# Fitting a minibinder to a Vibrio vulnificus M23 metallopeptidase

The site considered here, on an M23 family metallopeptidase from Vibrio vulnificus, mixes greasy side chains with charged ones. A binder must cover the nonpolar surface without stripping water from charges it cannot pair. All structures and outcomes below come from computer modelling, not from measurement.

The target sequence: MPTESYTVAPRSFGSNRGARKYAGCDLYAKEGSRVFAMADGEIMKFYEFYGGTYALEVKHGKAVVRYGEISGRLADGVSIGAKIQQVQHIAYVGKVVLKSGWTGEMLHLEIYDGSATGILRATLSESPYQRRKDLINPTDILNMAQKRLPS

The starting minibinder, 74 residues long: MRFSELSSDPRAPYINEVLGFFISTDAFIGEVSKFPRKTRKFLIELIKAALKSGRFSKKEKKRLRKFLKALKKA

Each round makes two swaps in the binder, working from the best design so far, and is judged against that design.

## Round 1: Phe28Met/Ala49Asn

Binder Phe28 rests against target Met144 and Arg148, and Ala49 against target Asp40. With both swapped, predicted affinity falls. The binder shifts: Met28 keeps target Met144 but trades Arg148 for Lys147, while Asn49 only grazes target Gly61. Binder Glu31 also loses its salt bridge to target Arg148. A flexible chain may cover this surface less well than a ring.

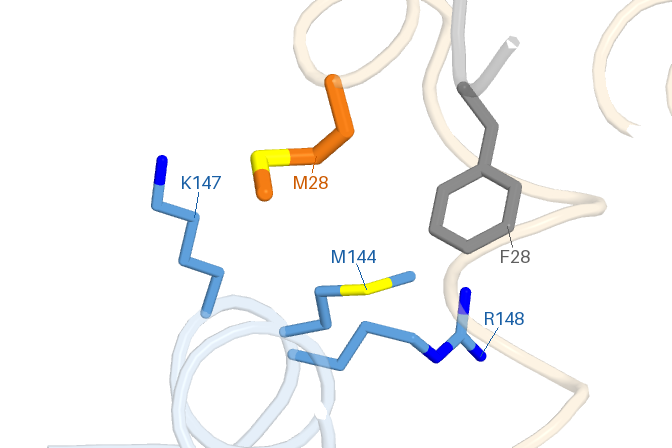
Phe28Met near target Met144, Lys147 and Arg148, with the old side chain gray, the new one orange and target residues blue. In every panel, a dashed line is a polar contact in that particular model; some don't hold up in repeat predictions, and the text doesn't count them.

## Round 2: Pro36His/Leu43Tyr

The binder's loop residue Pro36 brushes target Asp140, and Leu43, in helix 3, leans on target Ile141. The modelled interface deteriorates sharply, leaving no reliable placement from which to read contacts. Tyrosine may be too bulky here, or the loop may miss proline's rigidity.

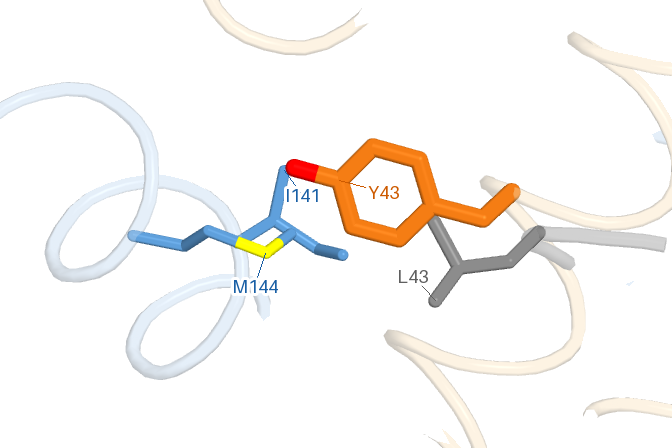
Leu43Tyr beside target Ile141 and Met144.

## Round 3: Leu6Glu/Arg55Asn

Binder Leu6 lightly touches target Ser33, Arg34 and Phe36. Arg55 forms a salt bridge with target Asp40 and lies against Gln85. Predicted affinity is far lower, and the model cannot place the variant with confidence. Neutral asparagine cannot replace the ion pair, which is one plausible cause.

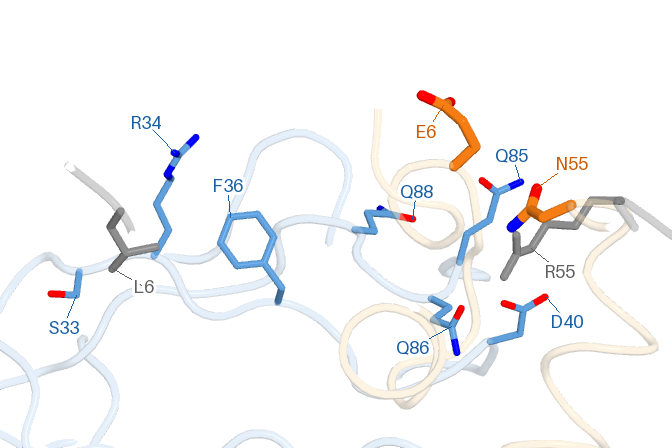
Leu6Glu/Arg55Asn with target Arg34, Phe36, Asp40 and Gln85.

## Round 4: Ile15Val/Leu43Ile

Ile15, in a binder loop, has no consistent target contact, while Leu43 meets target Ile141. The modelled interface improves, and both swaps are carried forward. In a shifted pose, Val15 skims target Ala29 and Phe36, Ile43 keeps target Ile141, and binder Val32 reaches target Met144. These modest changes do not clearly explain the gain.

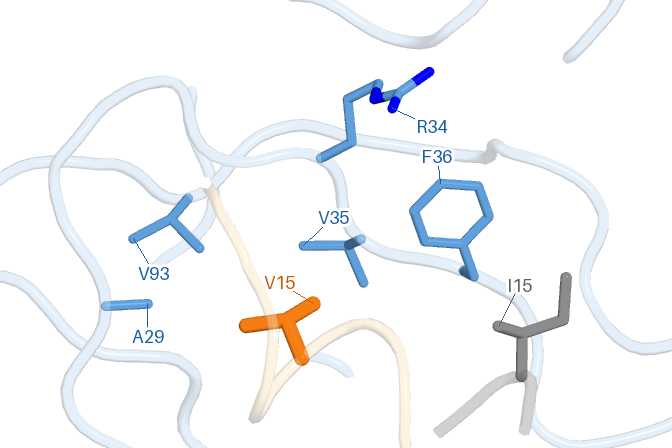
Ile15Val near target Ala29, Arg34 and Phe36.

## Round 5: Glu31Val/Lys38Asp

Binder Glu31 touches target Met144 and pairs with Lys147 and Arg148. Lys38 hydrogen-bonds to the target backbone at Lys133 and Leu135 and lies along Asp134 and Ile136. The pair is predicted to impair binding severely, and no dependable pose emerges. Valine cannot form salt bridges, and aspartate cannot donate hydrogen bonds to backbone carbonyls, so either could be responsible.

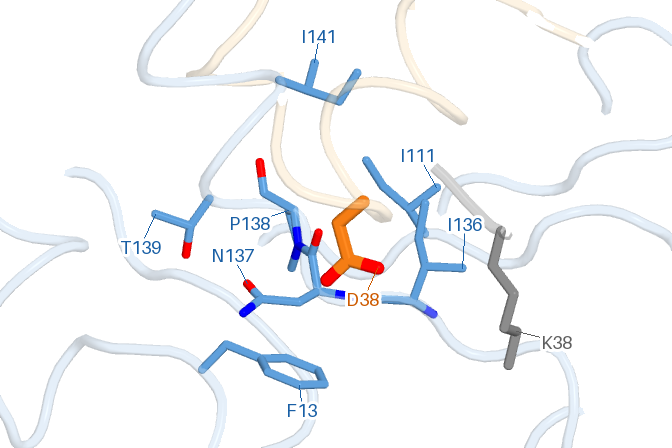
Lys38Asp near target Ile136, Asn137 and Ile141.

## Round 6: Phe28Met/Pro36Met

Binder Phe28 covers target Met144 and Arg148, and Pro36 just reaches target Asp140. Predicted affinity falls. Met28 retains only target Met144, and Met36 finds no lasting partner. Two setbacks now share Phe28Met, suggesting that the ring matters, though neither tests it alone.

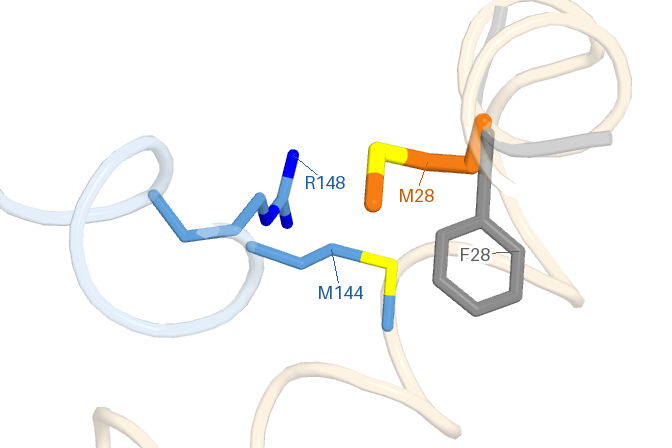
Phe28Met with target Met144 and Arg148.

## Round 7: Phe42Val/Ala49Leu

In binder helix 3, Phe42 sits among target Met38, Ala63, Val65, Ile111, Ile136 and Ile141, while Ala49 touches target Asp40. Predicted affinity rises, and this becomes the best design so far.

Val42 gives up target Met38 and Val65, keeps the rest and adds Asp113. Leu49 settles against target His60 and Gly61. As the binder moves, its Phe21 gains target Ala145 and its Phe67 gains target Met144, although Glu31 loses both salt bridges. Shrinking one side chain while enlarging another may let the helix seat better.

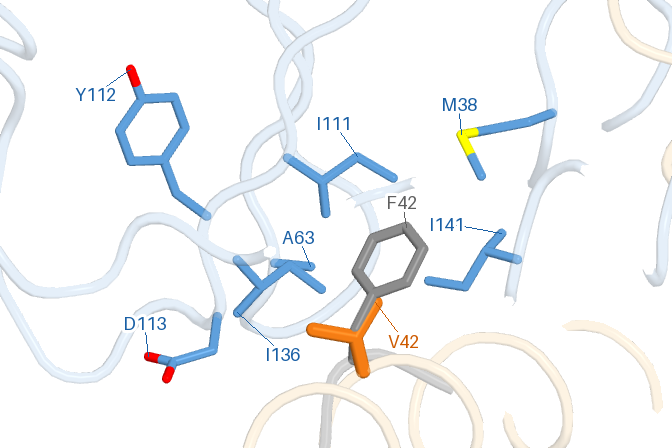
Phe42Val among target Met38, Ala63, Ile111, Ile136 and Ile141.

## Round 8: Ile23Glu/Ile43Leu

Ile23, in binder helix 2, makes no regular target contact, and Ile43 now touches target Ile141 and Met144. These swaps are predicted to improve binding, and both are kept. Glu23 forms a salt bridge with target Lys147, and binder Ser24 gains a hydrogen bond to the backbone of target Met144. Since the restored Leu43 has the same partners as isoleucine, the new charge pair is the likelier contributor.

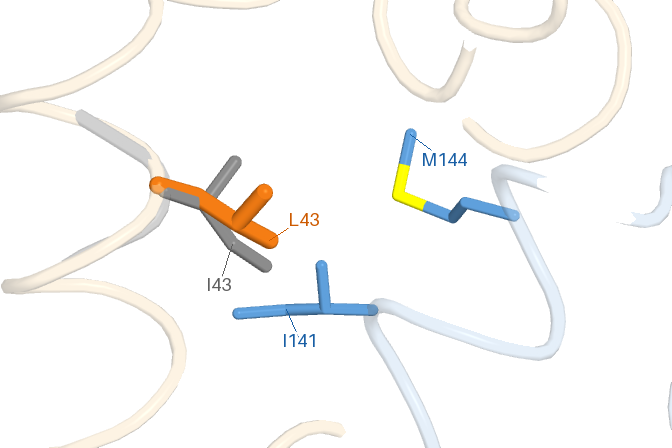
Ile43Leu against target Ile141 and Met144.

## Round 9: Thr39Ile/Val42Gln

Binder Thr39 rests on target Ile141, and Val42 fills the space by target Ala63, Ile111, Asp113, Ile136 and Ile141. Predicted affinity drops steeply, with no credible pose. Burying a polar amide in a largely greasy patch is probably costly, and the larger Ile39 could add crowding.

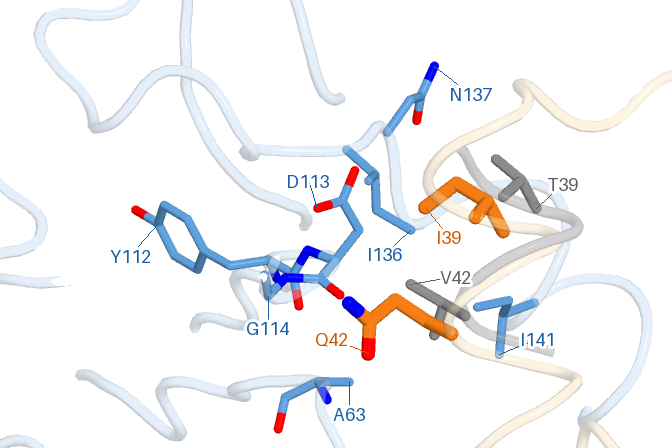
Thr39Ile/Val42Gln near target Ala63, Asp113, Ile136 and Ile141.

## Round 10: Phe28Glu/Phe67Tyr

Binder Phe28 now spans target Asn143, Met144, Lys147, Arg148 and Leu149, and Phe67, in helix 4, touches target Met144. The modelled interface deteriorates. The pose moves, and neither new side chain holds a target contact. Despite the positive charges nearby, glutamate appears a poor substitute for a broad nonpolar face.

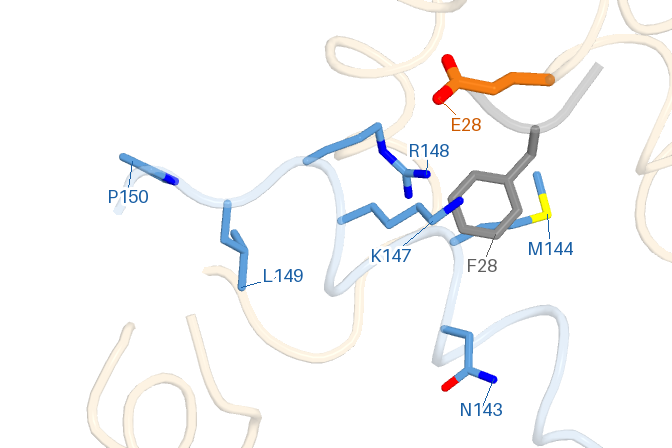
Phe28Glu beside target Met144, Lys147, Arg148 and Leu149.

## Round 11: Phe21Leu/Phe28Val

Binder Phe21 lies on target Met144 and Ala145, with Phe28 spread over its five partners nearby. Predicted affinity is lower. Each replacement reaches only target Met144, and the repositioned binder loses its Ser24 hydrogen bond. Both new residues are hydrophobic, so size and shape seem to count too.

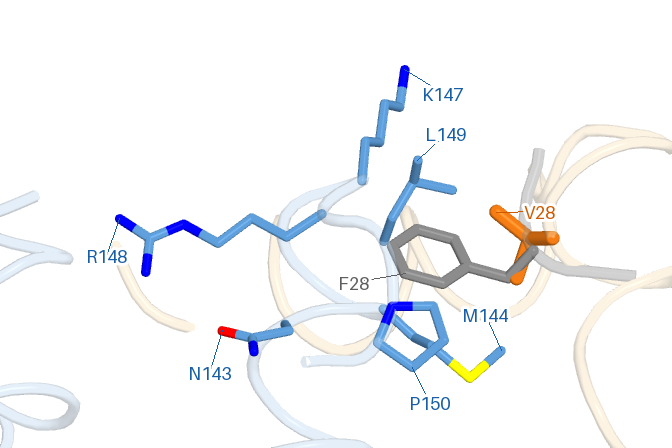
Phe28Val beside target Asn143, Met144, Lys147 and Arg148.

## Round 12: Glu23Arg/Leu49Met

Binder Glu23 pairs with target Lys147, while Leu49 contacts target His60 and Gly61. Together the swaps are predicted to impair binding. Arg23 hardly meets target Lys147, whereas Met49 keeps both partners and adds target Asp40. Replacing an opposite charge with a like one is the simplest explanation, though binder Lys41 and Glu45 also lose polar links.

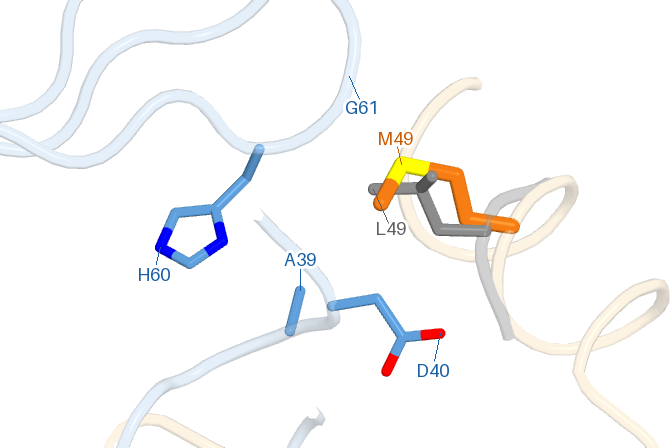
Leu49Met near target Asp40, His60 and Gly61.

## Round 13: Tyr14Glu/Leu43Tyr

Binder Tyr14 skims target Lys30, Ser33 and Arg34, and Leu43 sits against target Ile141 and Met144. Predicted affinity falls a long way. In the altered pose, Glu14 meets target Gln86, Tyr43 loses target Ile141, and binder Asp9 loses its salt bridge to target Arg34. Tyr43 has now accompanied two large losses, hinting that it does not fit.

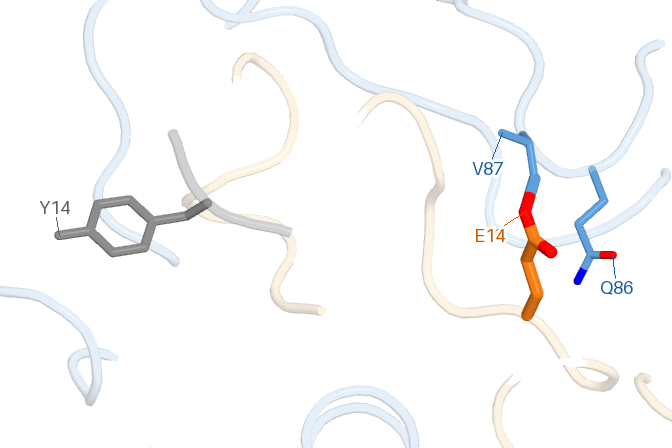
Tyr14Glu near target Gln86 and Val87.

## Round 14: Leu6Lys/Ser24Leu

Binder Leu6 now nestles against target Phe36 and Val87, and Ser24 hydrogen-bonds to the backbone of target Met144. The modelled interface deteriorates. The binder shifts, Lys6 disengages, and Leu24 only brushes target Met144. Each swap plausibly mismatches its surroundings: one brings charge to a nonpolar patch, and the other removes a bonding hydroxyl.

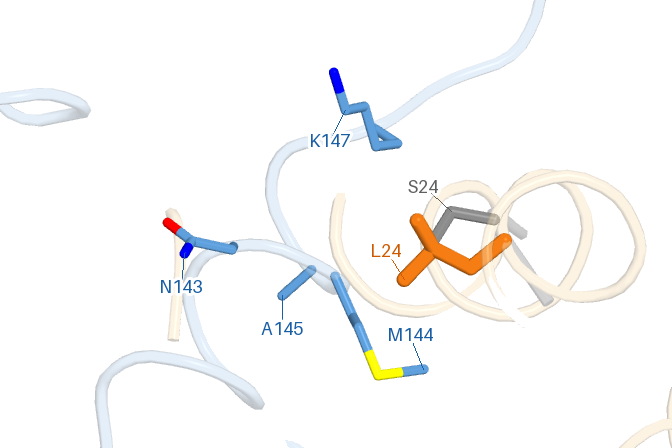
Ser24Leu near target Asn143, Met144, Ala145 and Lys147.

## Round 15: Phe22Leu/Arg55His

Binder Phe22 touches target Gln86, while Arg55 pairs with target Asp40 and rests on Gln85. Predicted affinity is lower for this variant. Leu22 loses its contact. His55 keeps both partners, but a hydrogen bond replaces the salt bridge, and mostly neutral histidine probably attracts the carboxylate less strongly.

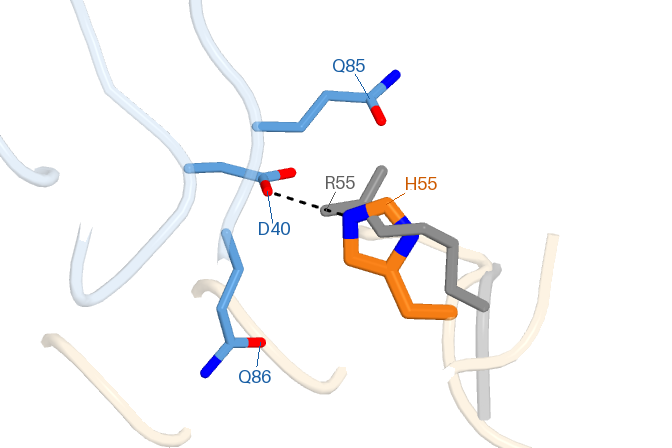
Arg55His with target Asp40, Gln85 and Gln86.

## Round 16: Arg55Ile/Phe67Ile

Binder Arg55 engages target Asp40 and Gln85, and Phe67 leans on target Met144. Predicted affinity falls. With the binder displaced, Ile55 moves to target Gln86 and Val87, and Ile67 scarcely reaches target Met144. The new packing apparently cannot repay the lost ion pair and ring contact.

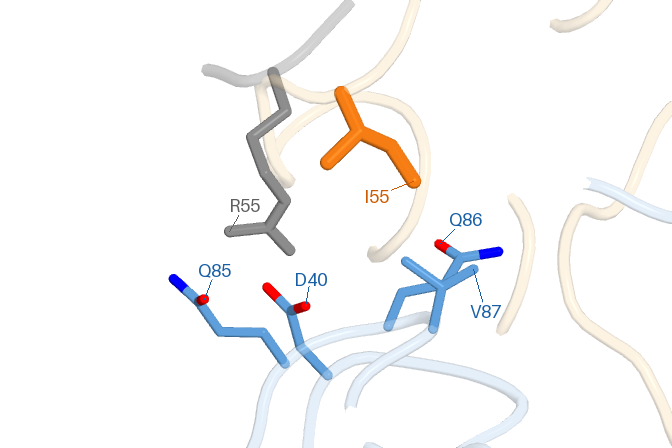
Arg55Ile near target Asp40, Gln85, Gln86 and Val87.

## The final design

The best design overall comes from round 8 and differs from the start by Ile15Val/Ile23Glu/Phe42Val/Ala49Leu, with position 43 back to leucine. Its predicted affinity is much higher than the starting design's, and its interface is modelled with confidence.

Its sequence: MRFSELSSDPRAPYVNEVLGFFESTDAFIGEVSKFPRKTRKVLIELIKLALKSGRFSKKEKKRLRKFLKALKKA

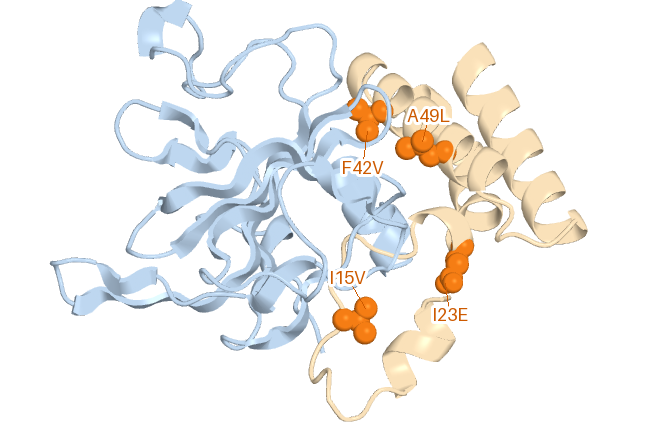
The final complex, with the target pale blue, the binder pale orange and side chains that differ from the start as orange spheres.

## What this target wants from a binder

Because the swaps came in pairs, preferences at single positions are inferences. The predictions favor aromatic rings at binder positions 21, 28 and 67, gathered around target Met144, with Phe28 the best supported. Along helix 3 they favor moderately sized nonpolar side chains: valine at 42 by target Ile111, Ile136 and Ile141, leucine or isoleucine at 43, and leucine at 49 by target His60 and Gly61. Binder Leu6 suits the patch at target Phe36 and Val87.

Around this packing, the predictions favor matched polar groups: binder Glu23 opposite target Lys147, Arg55 opposite target Asp40, and Ser24 and Lys38 bonding to the target backbone. They argue against smaller or charged replacements for binder Phe28, charge at 6, glutamine at 42, tyrosine at 43, and giving up the complementary charge at 23 or 55.